Minibinder edits against a DUF4325 domain-containing protein

The binder covered a surface of the target, a DUF4325 domain-containing protein, made largely of loops, with nearby helices adding to it. The surface mixed glycines and tyrosines with aliphatic, polar and charged side chains. The 76-residue minibinder met it mainly through its N-terminal loop and third helix.

Target sequence: MVEINICDDFTDTPGARTYDDGEFSGQEFYDKILLPKYEEALKKKVKLQIDLDGTYGYASSFLNEAFSRLGNKYKPNEVWDNLILISNEVPKYIDKIKEYIYEKRK

Starting binder sequence: MNFDAEQAIRLLELFAERRGEFDPEVQRMLASTLRKHREVEELGIGDPDKVEMEMNKLLKIIHERHPEVFEEVLRQ

Modelled complex:
Amino acid sequence: MVEINICDDFTDTPGARTYDDGEFSGQEFYDKILLPKYEEALKKKVKLQIDLDGTYGYASSFLNEAFSRLGNKYKPNEVWDNLILISNEVPKYIDKIKEYIYEKRK
Amino acid sequence: MNFDAEQAIRLLELFAERRGEFDPEVQRMLASTLRKHREVEELGIGDPDKVEMEMNKLLKIIHERHPEVFEEVLRQ
Repeated sequence: MVEINICDDFTDTPGARTYDDGEFSGQEFYDKILLPKYEEALKKKVKLQIDLDGTYGYASSFLNEAFSRLGNKYKPNEVWDNLILISNEVPKYIDKIKEYIYEKRK
Repeated sequence: MNFDAEQAIRLLELFAERRGEFDPEVQRMLASTLRKHREVEELGIGDPDKVEMEMNKLLKIIHERHPEVFEEVLRQ
């Protein structure tokens, strides 16, 4: 029920890690889209579906910044259990996102 | 249309083999981006995040300006 399509809802050309690195960063995605939608899904007691297909790719730093922030704010096991990831074009992004969710932040 | 970093570099290398089919700006961007990727990969010089972003942007530019070539390479 709660969904994110990154291409449609954010950008087809994801940027780098933070606001200081430019437009459409992983930090911007986290702040404006990912966190609000995740919290909406929690409130509604449904999983959050995220569709990664349709963009021109994701820098590792983009995915790392967004998903490690989420995994740090809410326990990683809970985050992983509450996400449904769609990445048919690049299935490997699912594994990378899981890794980043479990990555400790300083 | 998504590509991880390994797929992106493979596509850009294939485009570089056909560089004469592209406008001069794309030719220069192909040479520059591939050089930066090799510097990061082989020498640890440069910013890997910035190179990854440049590769993705270049793929978009090639797709927009040369869609037929892009689709031909993609089918390989």

All structures, and every verdict on whether binding rose, fell or held, were computed rather than measured. Each candidate was built from, and compared with, the best design so far, called the reference.

1. Q7F left predicted binding about the same. Q7, in the binder's first helix, only grazed target V90, and the phenylalanine found no lasting partner. The starting design remained the reference.

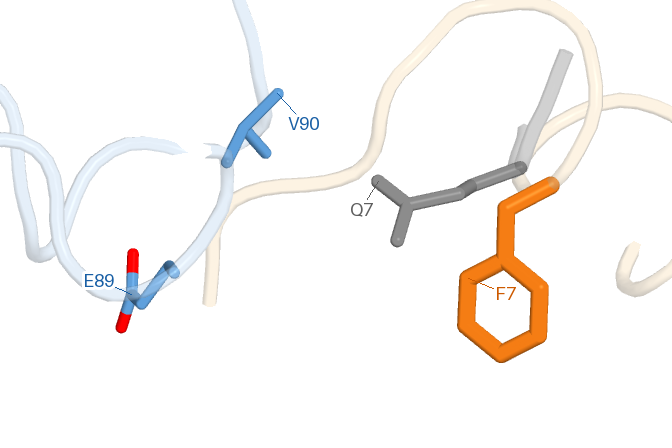
Q7F beside target E89 and V90, with the old side chain gray, the new one orange and target residues blue. The close-ups each come from a single predicted structure, whose polar contacts are dashed; only those that persist from model to model count as bonds in the text.

2. M1D+D49L+E52Y made predicted binding weaker. In the reference, the backbone of binder M1 paired with target G54 and T55, while on helix 3, D49 hydrogen-bonded to target S61 and E52 lay against target A59. The candidate could not be placed reliably, and no single edit could be blamed.

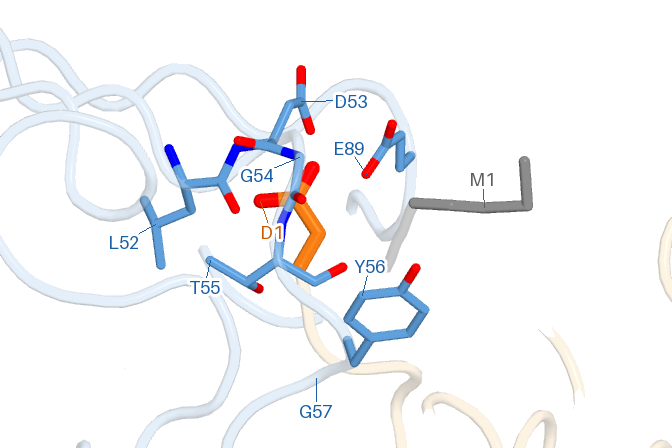
M1D overlaid on the reference pose, near target G54, T55 and E89.

3. With E52L, computed binding went down. The glutamate had rested against target A59, a contact leucine might seem able to keep, yet no dependable pose emerged. The carboxylate may have mattered, though that contact alone did not explain the loss.

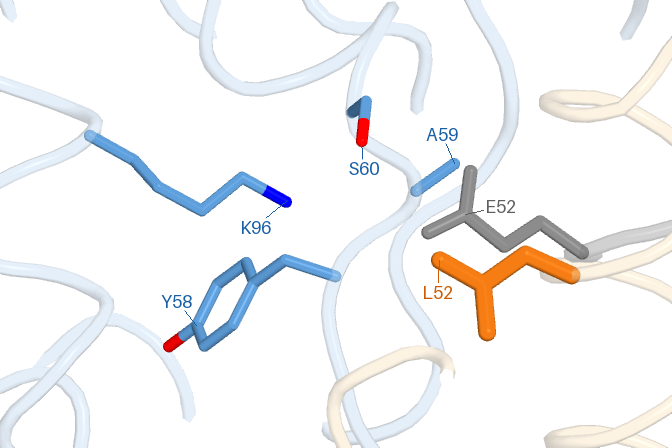
E52L overlaid on the reference pose, with target A59, S60 and K96.

4. N2V+D49V+H63M was inferior by the score. Binder N2 had hydrogen-bonded to target T55 and the backbone of target L52 and G57, binder D49 to target S61, and binder H63 to target Y56. Nonpolar replacements would forfeit those side-chain bonds, a possible reason the binder's position became uncertain.

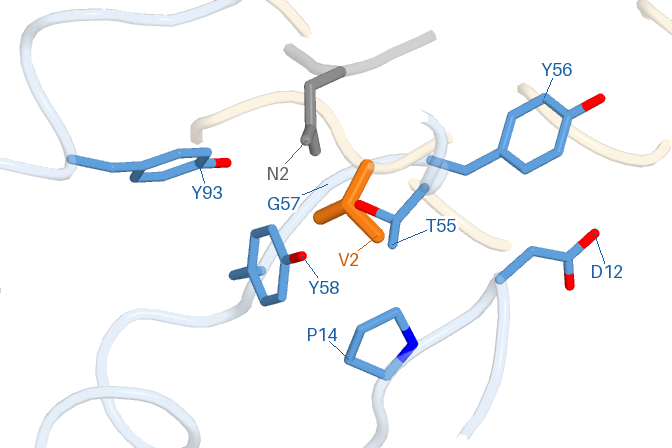
N2V on the reference pose, with target T55, Y56, G57 and Y58.

5. F3G was expected to be a weaker binder. F3, in the N-terminal loop, had bonded to target Y93 through its backbone, which glycine retains. No trustworthy pose was found, perhaps because glycine left the loop too flexible.

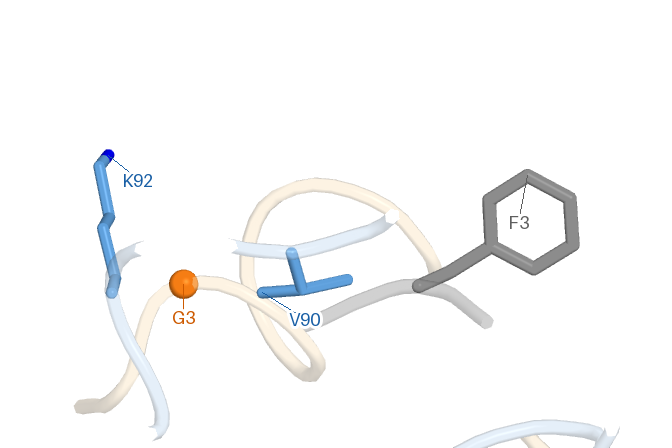
F3G on the reference pose, with target V90 and K92.

6. D49G lowered computed binding and left the docking unresolved. It removed the side chain that had touched and hydrogen-bonded to target S61. Glycine also tends to destabilize helices, so either effect could have contributed.

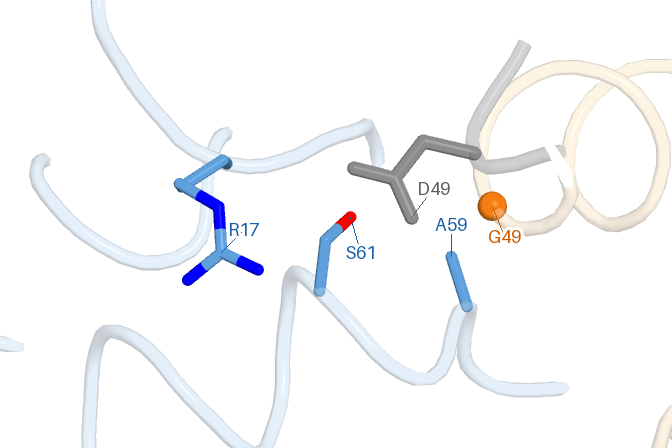
D49G on the reference pose, with target R17, A59 and S61.

7. Predicted binding was weaker with N2Y. The asparagine had nestled against target T55 and E89 amid several hydrogen bonds. A rigid aromatic ring may have been too bulky there, though the model was too uncertain to show it.

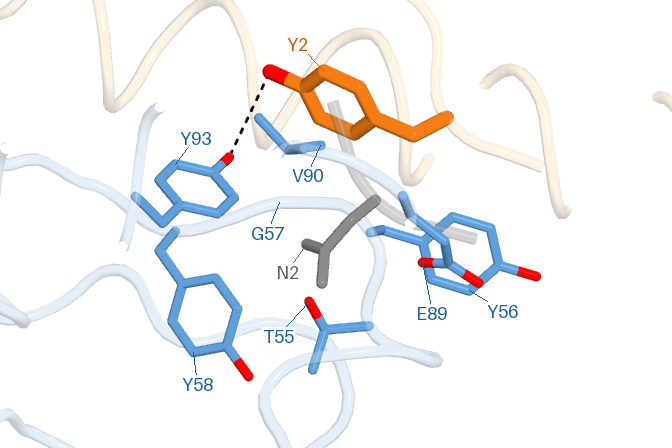
N2Y with target T55, Y58, E89 and Y93.

8. E6T was inferior by the score. E6, in helix 1, had only brushed target K92, and the candidate had no reliable placement. So slight a contact explained little; lost charge attraction or threonine's poorer fit in helices might have been responsible.

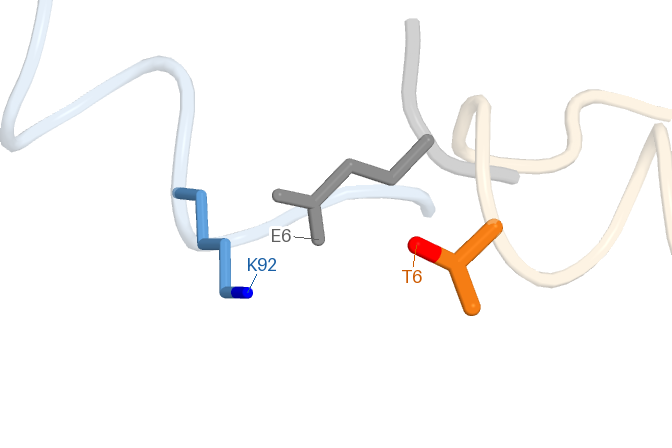
E6T with target K92.

9. Computed binding fell with M1V+D4N+D49A. The edits removed the charge behind binder D4's salt bridge to target K92 and the group on binder D49 that bonded to target S61, whereas M1 had bonded through its backbone. The pose was uncertain, and the effects could not be separated.

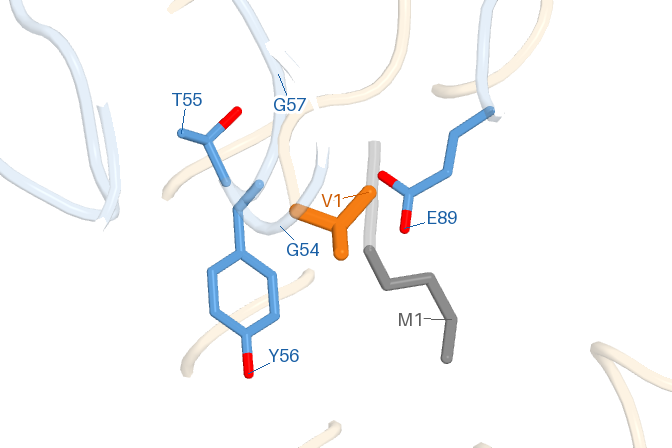
M1V on the reference pose, with target G54, T55 and E89.

10. F3W+E52K+H63F gave weaker predicted binding, with no settled pose. It enlarged a loop residue next to target Y93, reversed the charge beside target A59, and removed the imidazole that bonded to target Y56. Any of these could have hurt, and the starting design was still the reference.

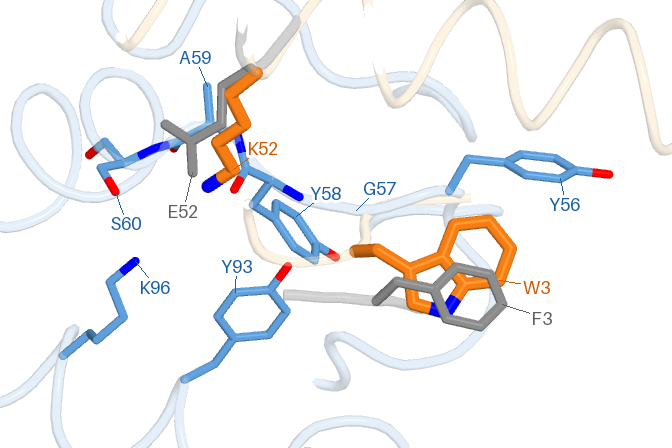
E52K and F3W on the reference pose, with target Y56, A59, Y93 and K96.

11. N56F made predicted binding far stronger. On helix 3, the asparagine had touched target Y56 and G57; the phenylalanine kept both and reached target Y58 and A59. The broad ring probably covered this loop better, with the target's glycine leaving room for a close approach. The binder's N-terminus also rearranged: M1 and N2 lost backbone bonds to target T55, while M1 bonded to target E89, N2 touched target V90, and F3 paired with the backbone of target Y56. This candidate became the reference.

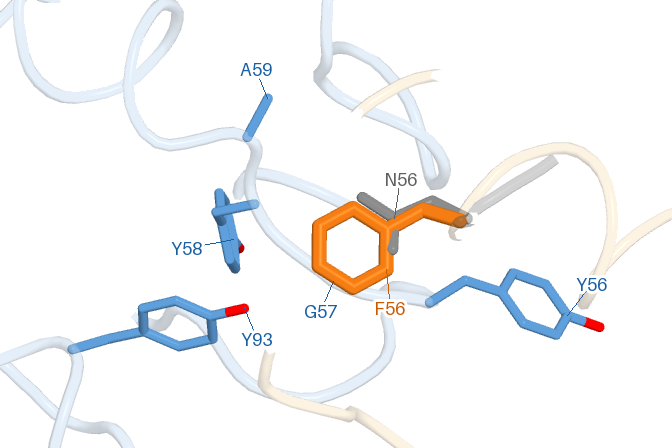
N56F with target Y56, G57, Y58 and A59.

12. With N2M, computed binding went up. Methionine gave up the asparagine's side-chain hydrogen bonds but kept contact with target T55, E89 and V90, and also lay against target L52, D53, G57, Y58 and Y93. A flexible nonpolar chain apparently filled this recess well. Tyrosine, tried on the starting design, may have been too rigid to do so. N2M was carried forward with N56F.

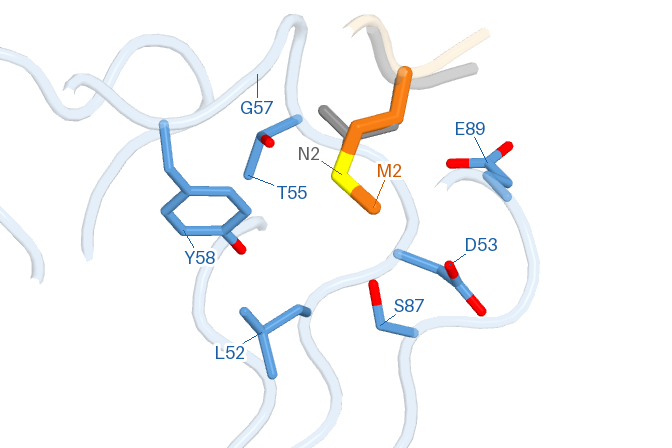
N2M with target L52, D53, T55, Y58 and E89.

13. Q7E was level with the reference by the score and was not kept. Glutamate, like glutamine, merely skimmed target V90. Together with Q7F, this suggested a tolerant position at the rim of the interface.

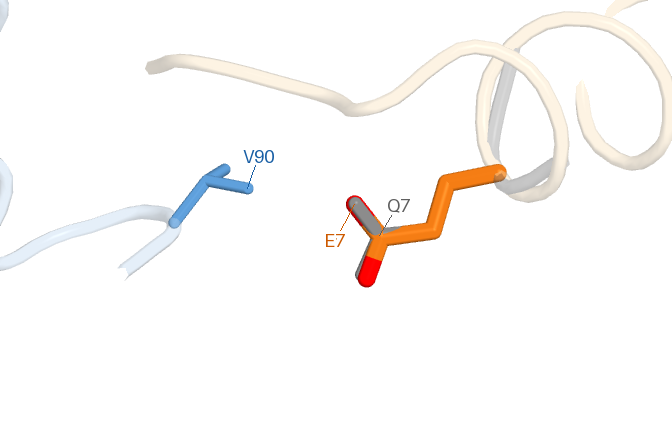
Q7E with target V90.

14. K60L was expected to be a much weaker binder. K60, on helix 3, had formed a salt bridge with target D12 while lying along target T13 and Y56. Leucine offers neither the charge nor the reach, which may be why no convincing pose remained.

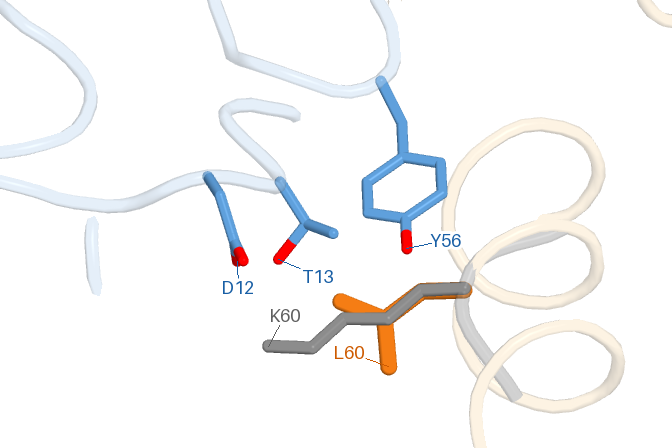
K60L with target D12, T13 and Y56.

15. F56V weakened predicted binding. Valine kept target Y56 and G57 and picked up target T13, but no longer reached target Y58 or A59. Binder M2 gained a backbone bond to target T55 but lost packing there and on target D53, and binder F3 lost its backbone pairing with target Y56. This partial reversal of candidate 11 suggested that the large ring also helped seat the N-terminal loop.

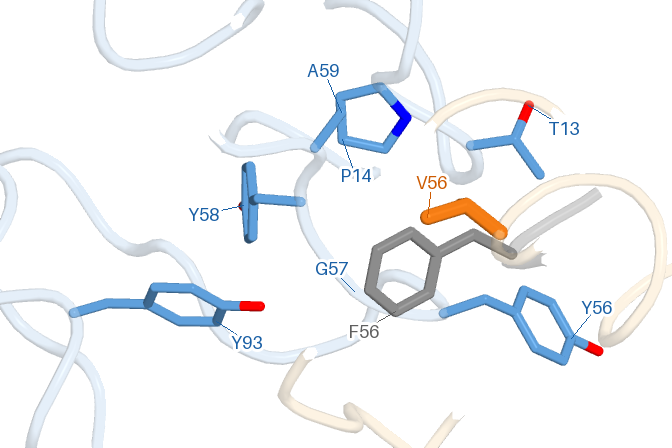
F56V with target T13, Y56, G57, Y58 and A59.

16. M1P+R28E+M53A was superior by the score. Binder position 1 stayed in marginal contact with target T55, Y56 and E89, and position 28, in helix 2, had no stable partner before or after. On helix 3, A53 kept target G15 but let go of target A16. Binder K57 gained contact with target T13, while M2 lost its backbone bond to target E89 and F56 its contact with target A59. These shifts did not clearly explain the gain, and no edit was isolated. All three entered the reference.

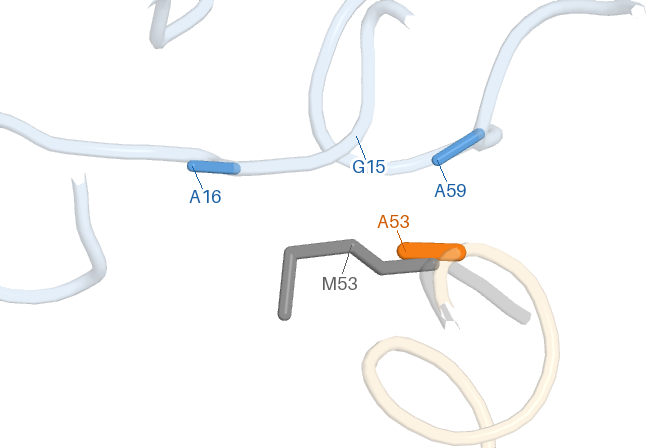
M53A with target G15, A16 and A59.

17. Computed binding dropped with K60Q. Glutamine still lay against target T13 and Y56, but a neutral hydrogen bond replaced the salt bridge to target D12. Alongside the larger loss with leucine, this implied that a polar tip helped and a positive charge helped more.

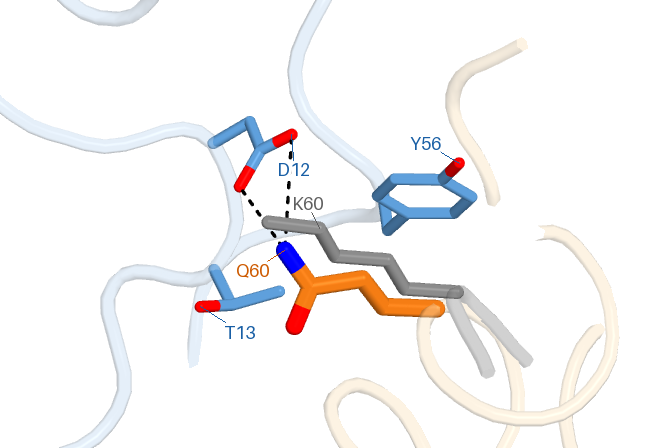
K60Q with target D12, T13 and Y56.

18. D4S+G46P+K60R was expected to be a weaker binder. Arginine preserved the lysine's contacts, including the bridge to target D12, and binder loop position 46 had no lasting target contact either way. S4 lost the bridge to target K92 and only grazed target V90 and Y93. That was the most visible cost, but effects of the proline or arginine could not be excluded.

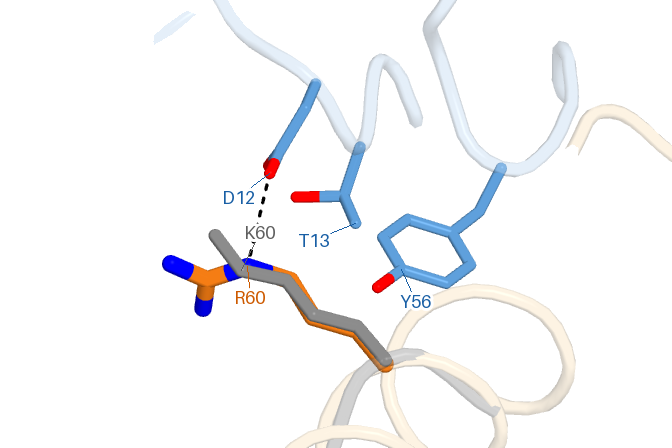
K60R with target D12, T13 and Y56.

19. M2K+F56H+K57S made predicted binding far weaker, and the candidate could not be positioned with confidence. It put a charge where methionine had sat among target L52, Y58, V90 and Y93, made the ring over target G57 smaller and more polar, and shortened the side chain touching target T13. Lost nonpolar packing was a plausible cause, though each edit's share was unknown.

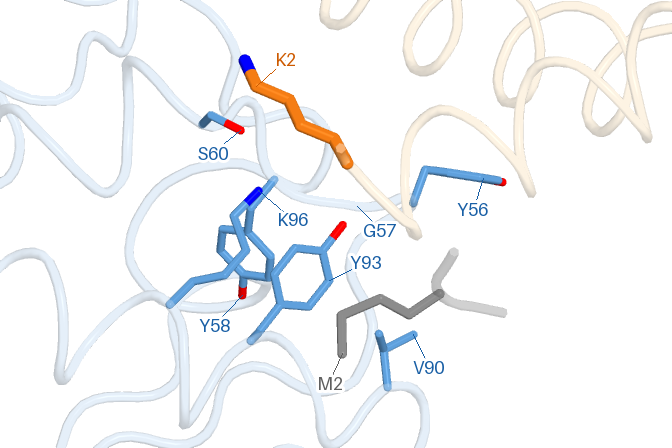
M2K on the reference pose, with target Y58, V90 and Y93.

The best design overall was candidate 16, which carried M1P+N2M+R28E+M53A+N56F and was predicted to bind far more strongly than the starting design.

Final binder sequence: PMFDAEQAIRLLELFAERRGEFDPEVQEMLASTLRKHREVEELGIGDPDKVEAEMFKLLKIIHERHPEVFEEVLRQ

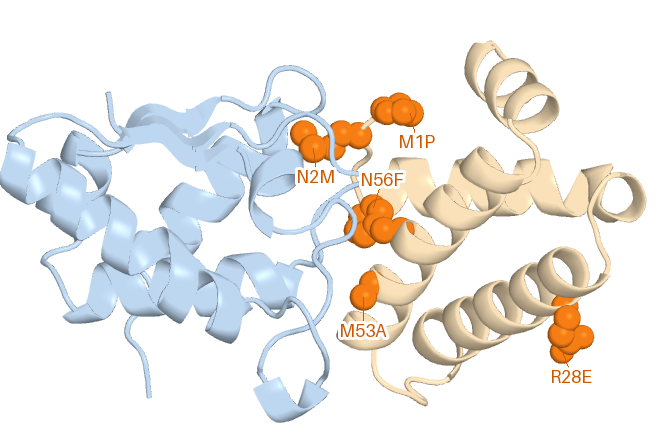
The final complex, with the target pale blue, the binder pale orange and side chains that differ from the start as orange spheres.

The predictions favored nonpolar packing at two binder positions. Position 56 did best with a large aromatic ring over target Y56, G57 and Y58, and position 2 with a flexible methionine among target L52, Y58, V90 and Y93. Position 60 favored a long, positively charged side chain facing target D12.

Polar contacts surrounded these in the final, confidently modelled interface. Binder D4 and D49 formed salt bridges with target K92 and R17, respectively, E52 bonded to target S60, and both H63 and the backbone of F3 bonded to target Y56. The case for keeping D4 and H63 was less direct, since they were changed only alongside other edits. Alanine sufficed at binder position 53, and position 7 tolerated both replacements.

The predictions argued against removing the charge at binder position 60, shrinking the ring at 56, or using tyrosine at 2, glycine at 3 or 49, threonine at 6 or leucine at 52. They favored nonpolar side chains where the shape fitted, with the surrounding charged and hydrogen-bonding groups left in place.